The target is a BrnT family toxin from Pseudomonadota. Its site combines a helix, several strands and nearby loops into a largely hydrophobic surface with some polar and acidic residues.

Target sequence: MLFEWDEHKNRINQAKHGIDFELASLVFLDPDLLSELDHRYTYLEERWKTTGLVEDGLICVGHTVENDDDEENIRLITARAASSNEARRYRINRGNERGIACVKIS

Starting nanobody binder: QLQLVESGGGLVQAGGSMRLSCAASGFKSIMFMGWHRQAPGKQRELVAKILDKYTYYDDSVKGRFTISRDNTKNTVYLQMNSLKVEDTAVYYCAAYIFKDGRLEAYWGQGTQVTVSS

Here is the predicted structure of the unmutated complex.
Amino acid sequence: MLFEWDEHKNRINQAKHGIDFELASLVFLDPDLLSELDHRYTYLEERWKTTGLVEDGLICVGHTVENDDDEENIRLITARAASSNEARRYRINRGNERGIACVKIS
Amino acid sequence: QLQLVESGGGLVQAGGSMRLSCAASGFKSIMFMGWHRQAPGKQRELVAKILDKYTYYDDSVKGRFTISRDNTKNTVYLQMNSLKVEDTAVYYCAAYIFKDGRLEAYWGQGTQVTVSS
Repeated sequence: MLFEWDEHKNRINQAKHGIDFELASLVFLDPDLLSELDHRYTYLEERWKTTGLVEDGLICVGHTVENDDDEENIRLITARAASSNEARRYRINRGNERGIACVKIS
Repeated sequence: QLQLVESGGGLVQAGGSMRLSCAASGFKSIMFMGWHRQAPGKQRELVAKILDKYTYYDDSVKGRFTISRDNTKNTVYLQMNSLKVEDTAVYYCAAYIFKDGRLEAYWGQGTQVTVSS
């Protein structure tokens, strides 16, 4: 699995959102991540939004997924704090997969 | 065929050390790997996970356990130091694959670690 990004976009994202793409890549370390197709881009390319917990905050990462013969490459495009709706969908998805654990997390 | 094979478990006295290994074969790309453990009558719990250079540890093992990965062999290790009786469990290797917008977990069969007082 390889992560890649445009360094100019990385610097813009860090300045705008306080998140660089190296940190953003850690969203894929969350086994409860929620990935959703970003329909705004389906005509041009397949883009994903992946919401997950990084350190102590929920973030949403815009990215692509490209399959090489032997490896997948994930290109990071944007990263920001998750919206209220994204956070809600993340928690619902985690609760559905963890049922009892979701009740006991508090 | 996808396989995860743990090794290195066994019996050790409290305060001792042990190193677990997990060899992954047949995987195209692995997002991250980790170790979980399950004590008798308890739920499986996360011990440690590693993605590239980033590591995470459960609070109960921080400072005592070290996870590492040899990318040339697609192998993950767990160095366990200062072992306690409460570390007794079956230890499972896990590999997480990002496929079709989901993380899919693959598990080894587990290796027993028994810590005697």

All structures and binding outcomes here are computational estimates, and none has been measured. Numbering runs sequentially along each chain, and residues belong to the binder unless marked as the target's. Each design is built on and compared with the best so far, called the working design.

Do Ser29Asn, Phe98Arg and Gly101Asn together help or harm binding?

They harm predicted binding greatly. In CDR3, Phe98 rests against target Phe28, Leu33, Ser35 and His63, and the Gly101 backbone hydrogen-bonds to target Ser35. Ser29 in CDR1 only grazes the site. No reliable complex emerges after the change. Burying arginine's charge is a plausible cause, though it is not isolated.

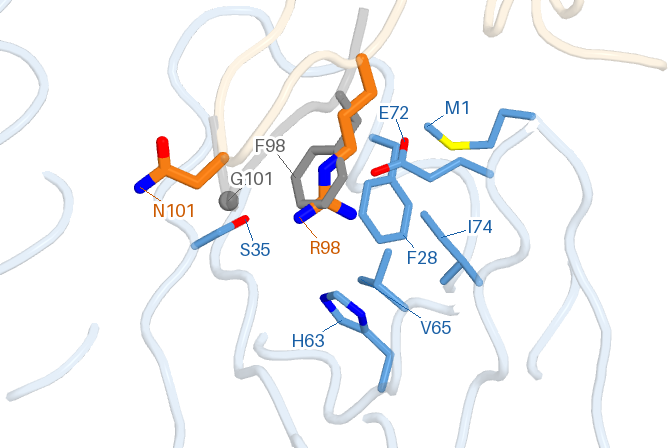
Phe98Arg and Gly101Asn, with old side chains gray, new ones orange, and target residues including Phe28, Ser35 and His63 blue. These views use one predicted model apiece and draw its polar contacts as dashes; the discussion ignores those that don't recur across predictions.

Following Met31Tyr and Asp100Arg, how does the binder compare with the working design?

It is predicted to bind far worse, with no dependable placement. Met31 in CDR1 nestles among target Met1, Phe3 and Phe28, while Asp100 in CDR3 only brushes target Trp48. A rigid ring may not fit where flexible methionine does.

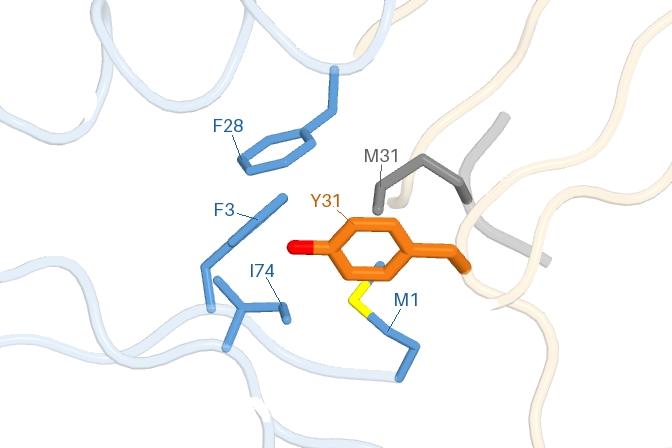
Met31Tyr with target Met1, Phe3 and Phe28.

Consider Met31Leu with Tyr54Lys. Does the pair raise, lower or preserve binding?

It lowers predicted binding sharply, leaving the pose uncertain. Leucine keeps position 31 hydrophobic but adds a branch. In CDR2, lysine replaces a ring lying against target Leu26 and Leu29, an unpromising place for a charge. Either could be responsible.

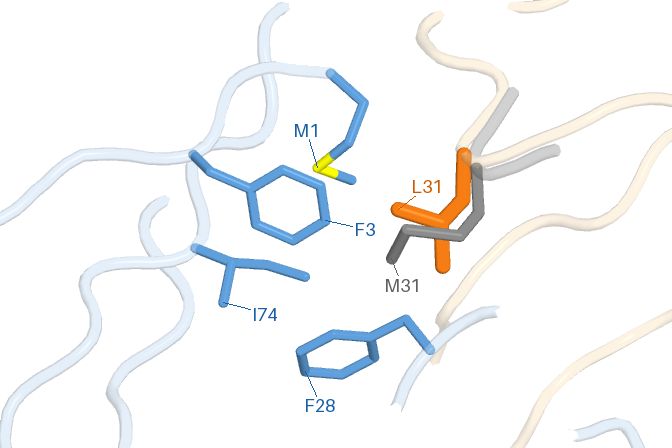
Met31Leu with target Met1, Phe3 and Phe28.

Are Tyr96Val and Asp100Leu a help or a harm?

A large harm is predicted, and the binder cannot be placed reliably. Tyr96 in CDR3 leans on target Pro31. Aromatic rings pair well with proline, and valine may be too short to reach it. The effect of losing the peripheral Asp100 charge cannot be separated.

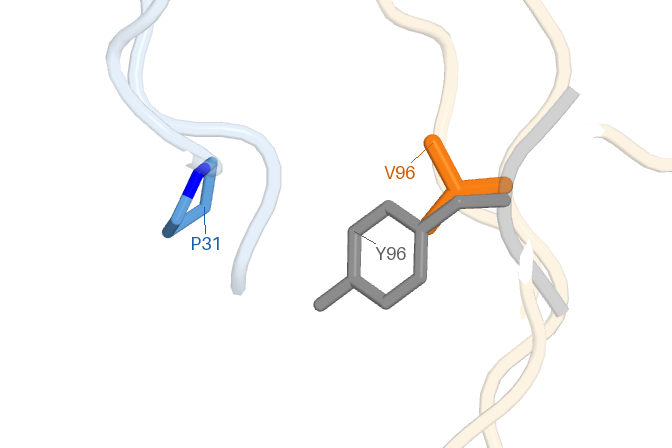
Tyr96Val with target Pro31.

How does a design with Met31Ala, Asp52Asn and Leu103His compare?

Its computed binding is far worse, with no trustworthy pose. Alanine removes most of the Met31 side chain, and histidine brings polarity where Leu103 in CDR3 meets target Pro31 and Leu33. Both probably cost hydrophobic packing, whereas Asp52 in CDR2 has no consistent contact to lose.

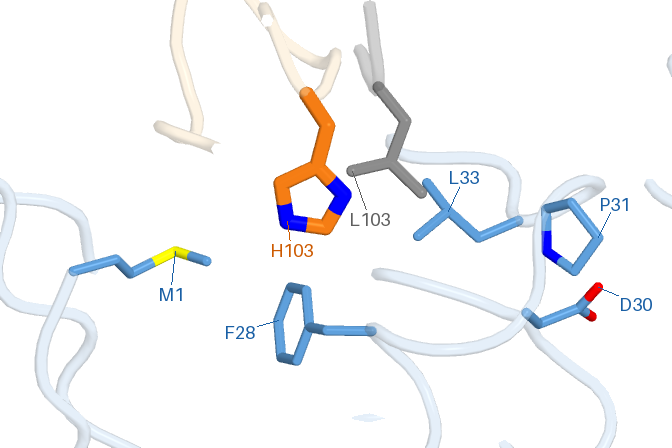
Leu103His with target Pro31 and Leu33.

Take Ile50Trp with Leu103Ile. Does binding rise, fall or hold?

It falls steeply in the prediction, and no clear complex forms. Ile50 in CDR2 only skims target Leu29, so bulky tryptophan might disturb the binder itself. Isoleucine branches nearer the backbone than leucine and may fit target Pro31 and Leu33 less well.

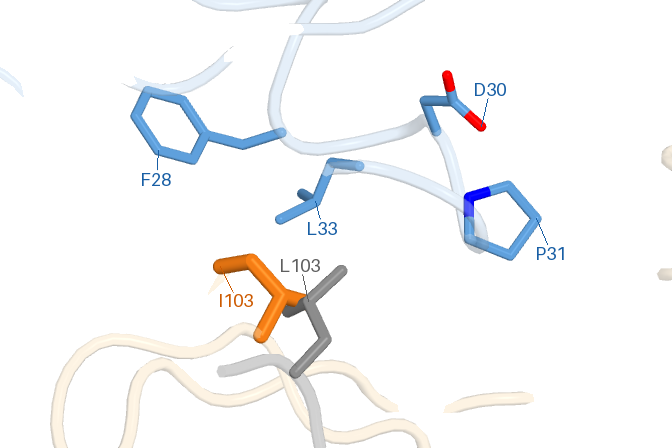
Leu103Ile with target Pro31 and Leu33.

Does combining Ile50Tyr with Gly101Asn help or harm?

It harms predicted binding, and the binder shifts. Tyr50 finds no lasting contact, while Asn101 meets target Leu37 in place of the backbone bond to target Ser35. Ser29 gains a hydrogen bond to target Asn67, but Met31 trades target Met1 and Phe28 for Val65, and Phe32 leaves target Leu29. The gains apparently do not cover the losses.

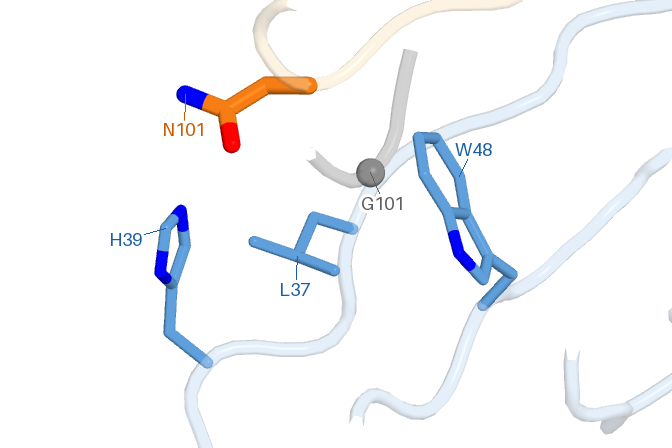
Gly101Asn with target Leu37, His39 and Trp48, the old binder laid onto the new pose.

After Asp52Asn, Phe98Trp and Asp100Ser, where does the binder stand?

It is predicted to bind better and becomes the working design. Trp98 keeps target Phe28, Leu33 and Ser35, exchanges target His63 for Trp48 and Val65, and hydrogen-bonds to target Ser35. Asn52 lightly touches target Met1 and Phe3, and Ser100 has no regular partner. An aromatic side chain that also hydrogen-bonds seems to suit this mixed pocket, though the credit belongs to the set.

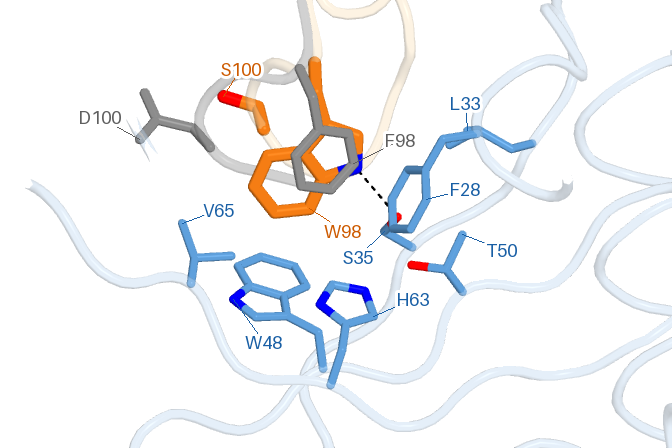
Phe98Trp and Asp100Ser with target Phe28, Ser35, Trp48 and Val65.

Consider Ser100Asp and Glu104Ser. Do they raise, lower or preserve binding?

They raise predicted binding, and both CDR3 substitutions are carried forward. Trp98 picks up target His63, but the restored Asp100 lies near the like charge of target Glu46, and Gly101 loses its backbone bond to target Ser35. Position 104 has no stable contact before or after, so the contacts do not readily explain the gain.

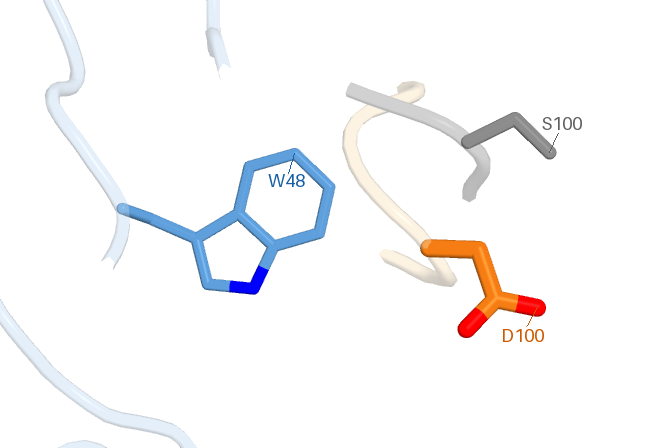
Ser100Asp with target Trp48.

Do Lys99Arg and Leu103His help or harm the binder?

They harm its modelled binding badly. Neither residue at CDR3 position 99 engages the target consistently. His103 leaves target Pro31 and Leu33 for Phe28 and a hydrogen bond to target Glu72. In the shifted pose, Met31 loses target Phe28, and Lys49 loses its bond to the backbone of target Leu29. The new polar contact seems a poor trade.

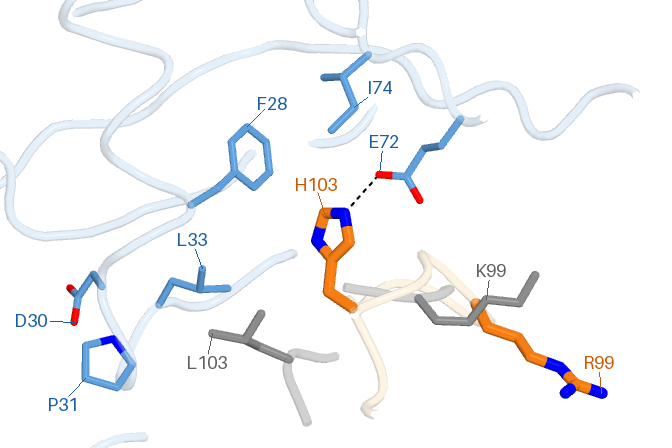
Leu103His and Lys99Arg with target Phe28, Pro31, Leu33 and Glu72.

With Tyr96Val and Gly101Trp, how does the design compare?

It is expected to bind far worse, and its pose is unresolved. In the working design, Tyr96 just reaches target Pro31, and Gly101 skims target Ser35 and Trp48. Such light contacts explain little, but a much smaller residue at 96 or a much larger one at 101 could reshape CDR3.

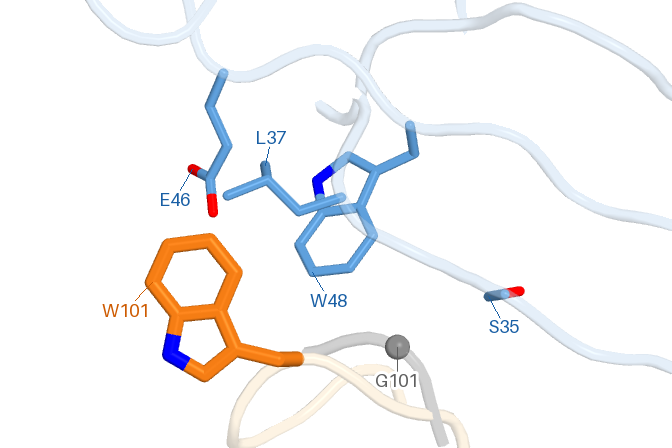
Gly101Trp with target Ser35, Leu37, Glu46 and Trp48.

Take Phe32Leu, Leu51Asn and Trp98Phe. Is binding raised, lowered or preserved?

Predicted binding is greatly lowered, with no convincing complex. Phe32 in CDR1 and Leu51 in CDR2 both cover target Phe28 and Leu29, a patch that a smaller residue at 32 and a polar one at 51 would probably shield less well. Phenylalanine at 98 also lacks a side-chain donor for target Ser35.

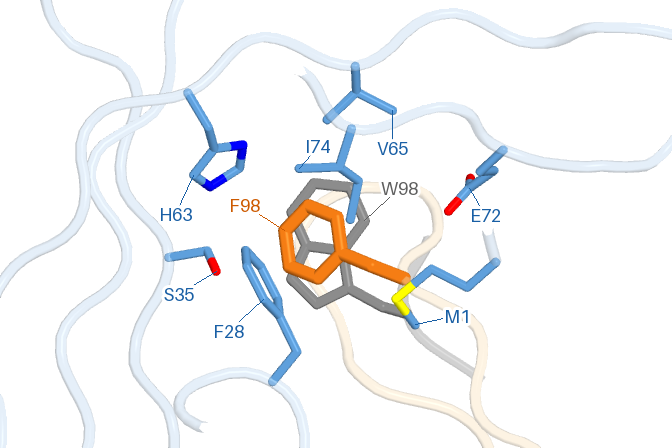
Trp98Phe with target Phe28, Ser35, His63 and Val65.

Is Phe32Leu with Gly101Val helpful or harmful?

It is harmful to predicted binding. Leu32 keeps target Phe28 but loses Leu29, while Val101 settles against target Trp48. The binder moves, rearranging CDR1's backbone bonds to target Met1 and breaking the Lys49 bond to target Leu29. Either the lost ring or the added bulk could drive the move.

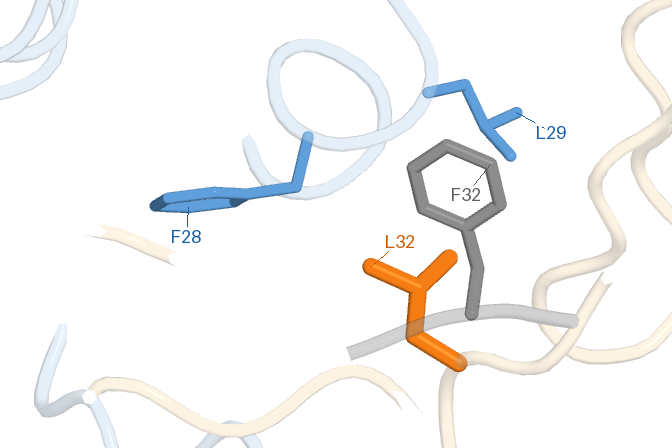
Phe32Leu with target Phe28 and Leu29.

Following Ile50Tyr, Tyr54Met and Gly101Asn, how does binding compare?

It is computed to be far worse, and no pose is dependable. Methionine replaces the ring resting on target Leu26. The other two substitutions were less damaging as a pair, which hints that Tyr54 matters, although the working design has changed since then.

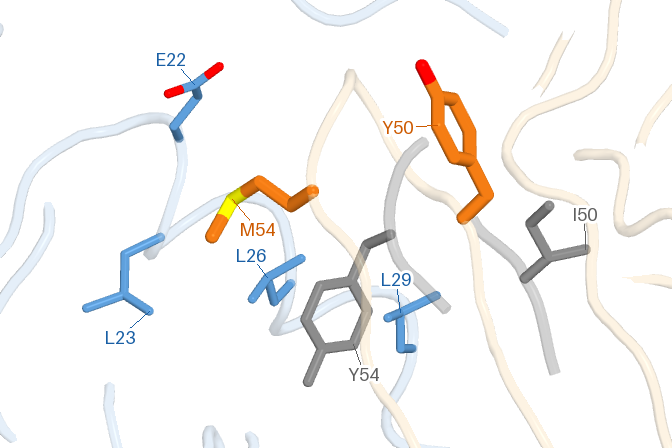
Tyr54Met and Ile50Tyr with target Glu22, Leu26 and Leu29.

Consider Tyr56Asp with Trp98Tyr. Does binding rise, fall or hold?

Predicted binding rises, making this the working design. Tyr98 keeps the hydrogen bond to target Ser35 and the packing against target Phe28, Leu33 and His63, while swapping target Trp48 and Val65 for Ile74. Asp56 in CDR2 brushes target Leu29, where tyrosine had no regular contact. Asn52 now bonds to the backbone of target Met1 as Ile30 lets go of it, and Tyr96 settles on target Pro31. The slimmer ring may fit the pocket better, but Asp56 could contribute too.

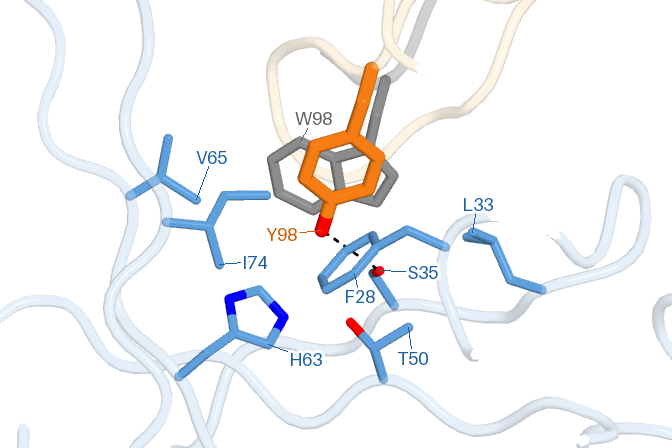
Trp98Tyr with target Phe28, Leu33, Ser35, His63 and Ile74.

Do Met31Ala and Phe32Tyr help or harm?

They harm predicted binding severely. Ala31 hardly reaches target Met1 and Phe28. Tyr32 gains a hydrogen bond to the backbone of target Leu29 but loses target Pro31, and the salt bridge from Lys53 to target Glu22 disappears. The added bond apparently cannot offset these losses.

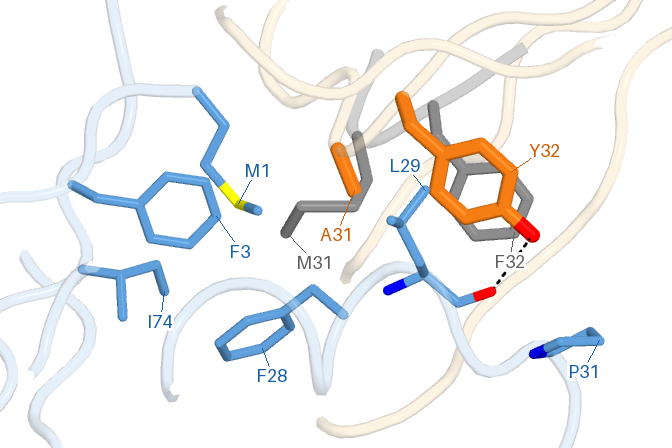
Phe32Tyr and Met31Ala with target Met1, Phe28, Leu29 and Pro31.

After Lys49His and Tyr54Leu, how does the binder fare against the working design?

It is predicted to bind far worse, with no settled placement. In CDR2, Lys49 hydrogen-bonds to the backbone of target Leu29, and Tyr54 now bonds to target Glu22 while covering target Leu26. Histidine probably lacks lysine's reach, and leucine has no hydroxyl to offer.

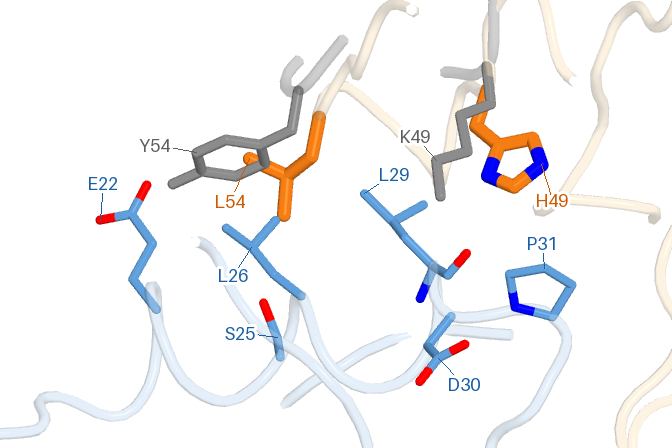
Tyr54Leu and Lys49His with target Glu22, Leu26 and Leu29.

Take Asp56Glu, Tyr98Phe and Leu103His. Do they raise, lower or preserve binding?

They lower predicted binding greatly, although most contacts survive. Glu56 still grazes target Leu29, and Phe98 keeps tyrosine's packing but loses its bond to target Ser35. His103 stays on target Pro31 and Leu33 and bonds to the target backbone at Phe28 and Asp30, while Asn52 loses its bond to target Met1. The missing hydroxyl or the cost of burying histidine may be responsible.

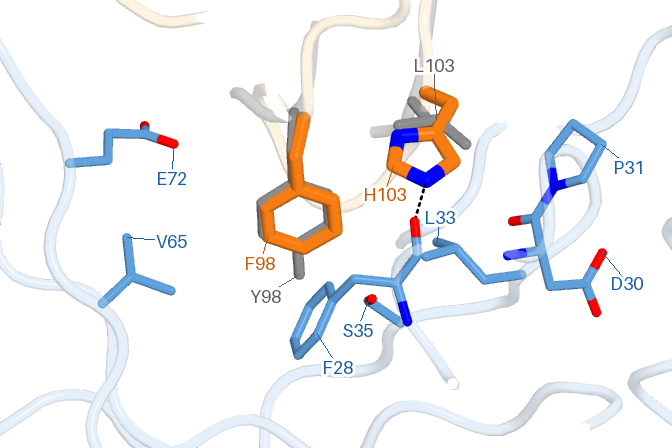
Tyr98Phe and Leu103His with target Phe28, Asp30, Pro31, Leu33 and Ser35.

Which design is best overall?

The one carrying Asp52Asn, Tyr56Asp, Phe98Tyr and Glu104Ser relative to the start. It is predicted to bind far better than the starting nanobody, with a confidently modelled interface.

Its sequence: QLQLVESGGGLVQAGGSMRLSCAASGFKSIMFMGWHRQAPGKQRELVAKILNKYTDYDDSVKGRFTISRDNTKNTVYLQMNSLKVEDTAVYYCAAYIYKDGRLSAYWGQGTQVTVSS

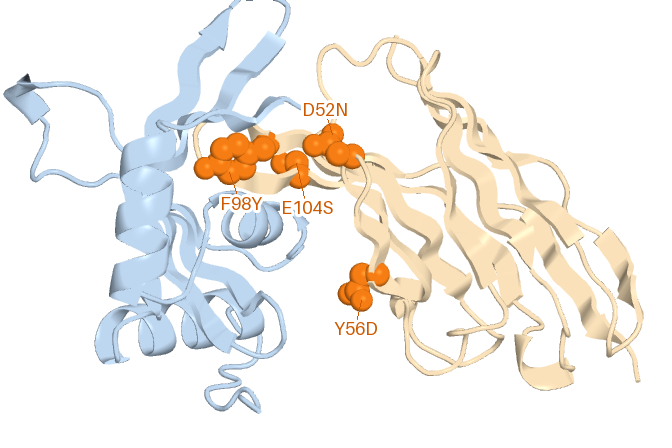
The whole final complex, with the target pale blue, the binder pale orange and side chains that differ from the start as orange spheres.

What does this target want from a binder?

The predictions favor hydrophobic cover over target Phe28, Leu29, Pro31 and Leu33, supplied by flexible Met31, aromatic Phe32 and Tyr96, and leucines at 51 and 103. At 98 they favor an aromatic side chain that can hydrogen-bond to target Ser35, with tyrosine in the best design. Polar contacts surround this core: Lys49 and Asn52 bond to the target backbone, while Lys53 and Tyr54 engage target Glu22.

They disfavor designs that shrink or reshape Met31 and Phe32, put charge at 54 or 98, enlarge Ile50, or replace Gly101 or Leu103. These substitutions always come with others, so each warning is an inference. Across the series, new hydrogen bonds look most useful when the hydrophobic core stays in place.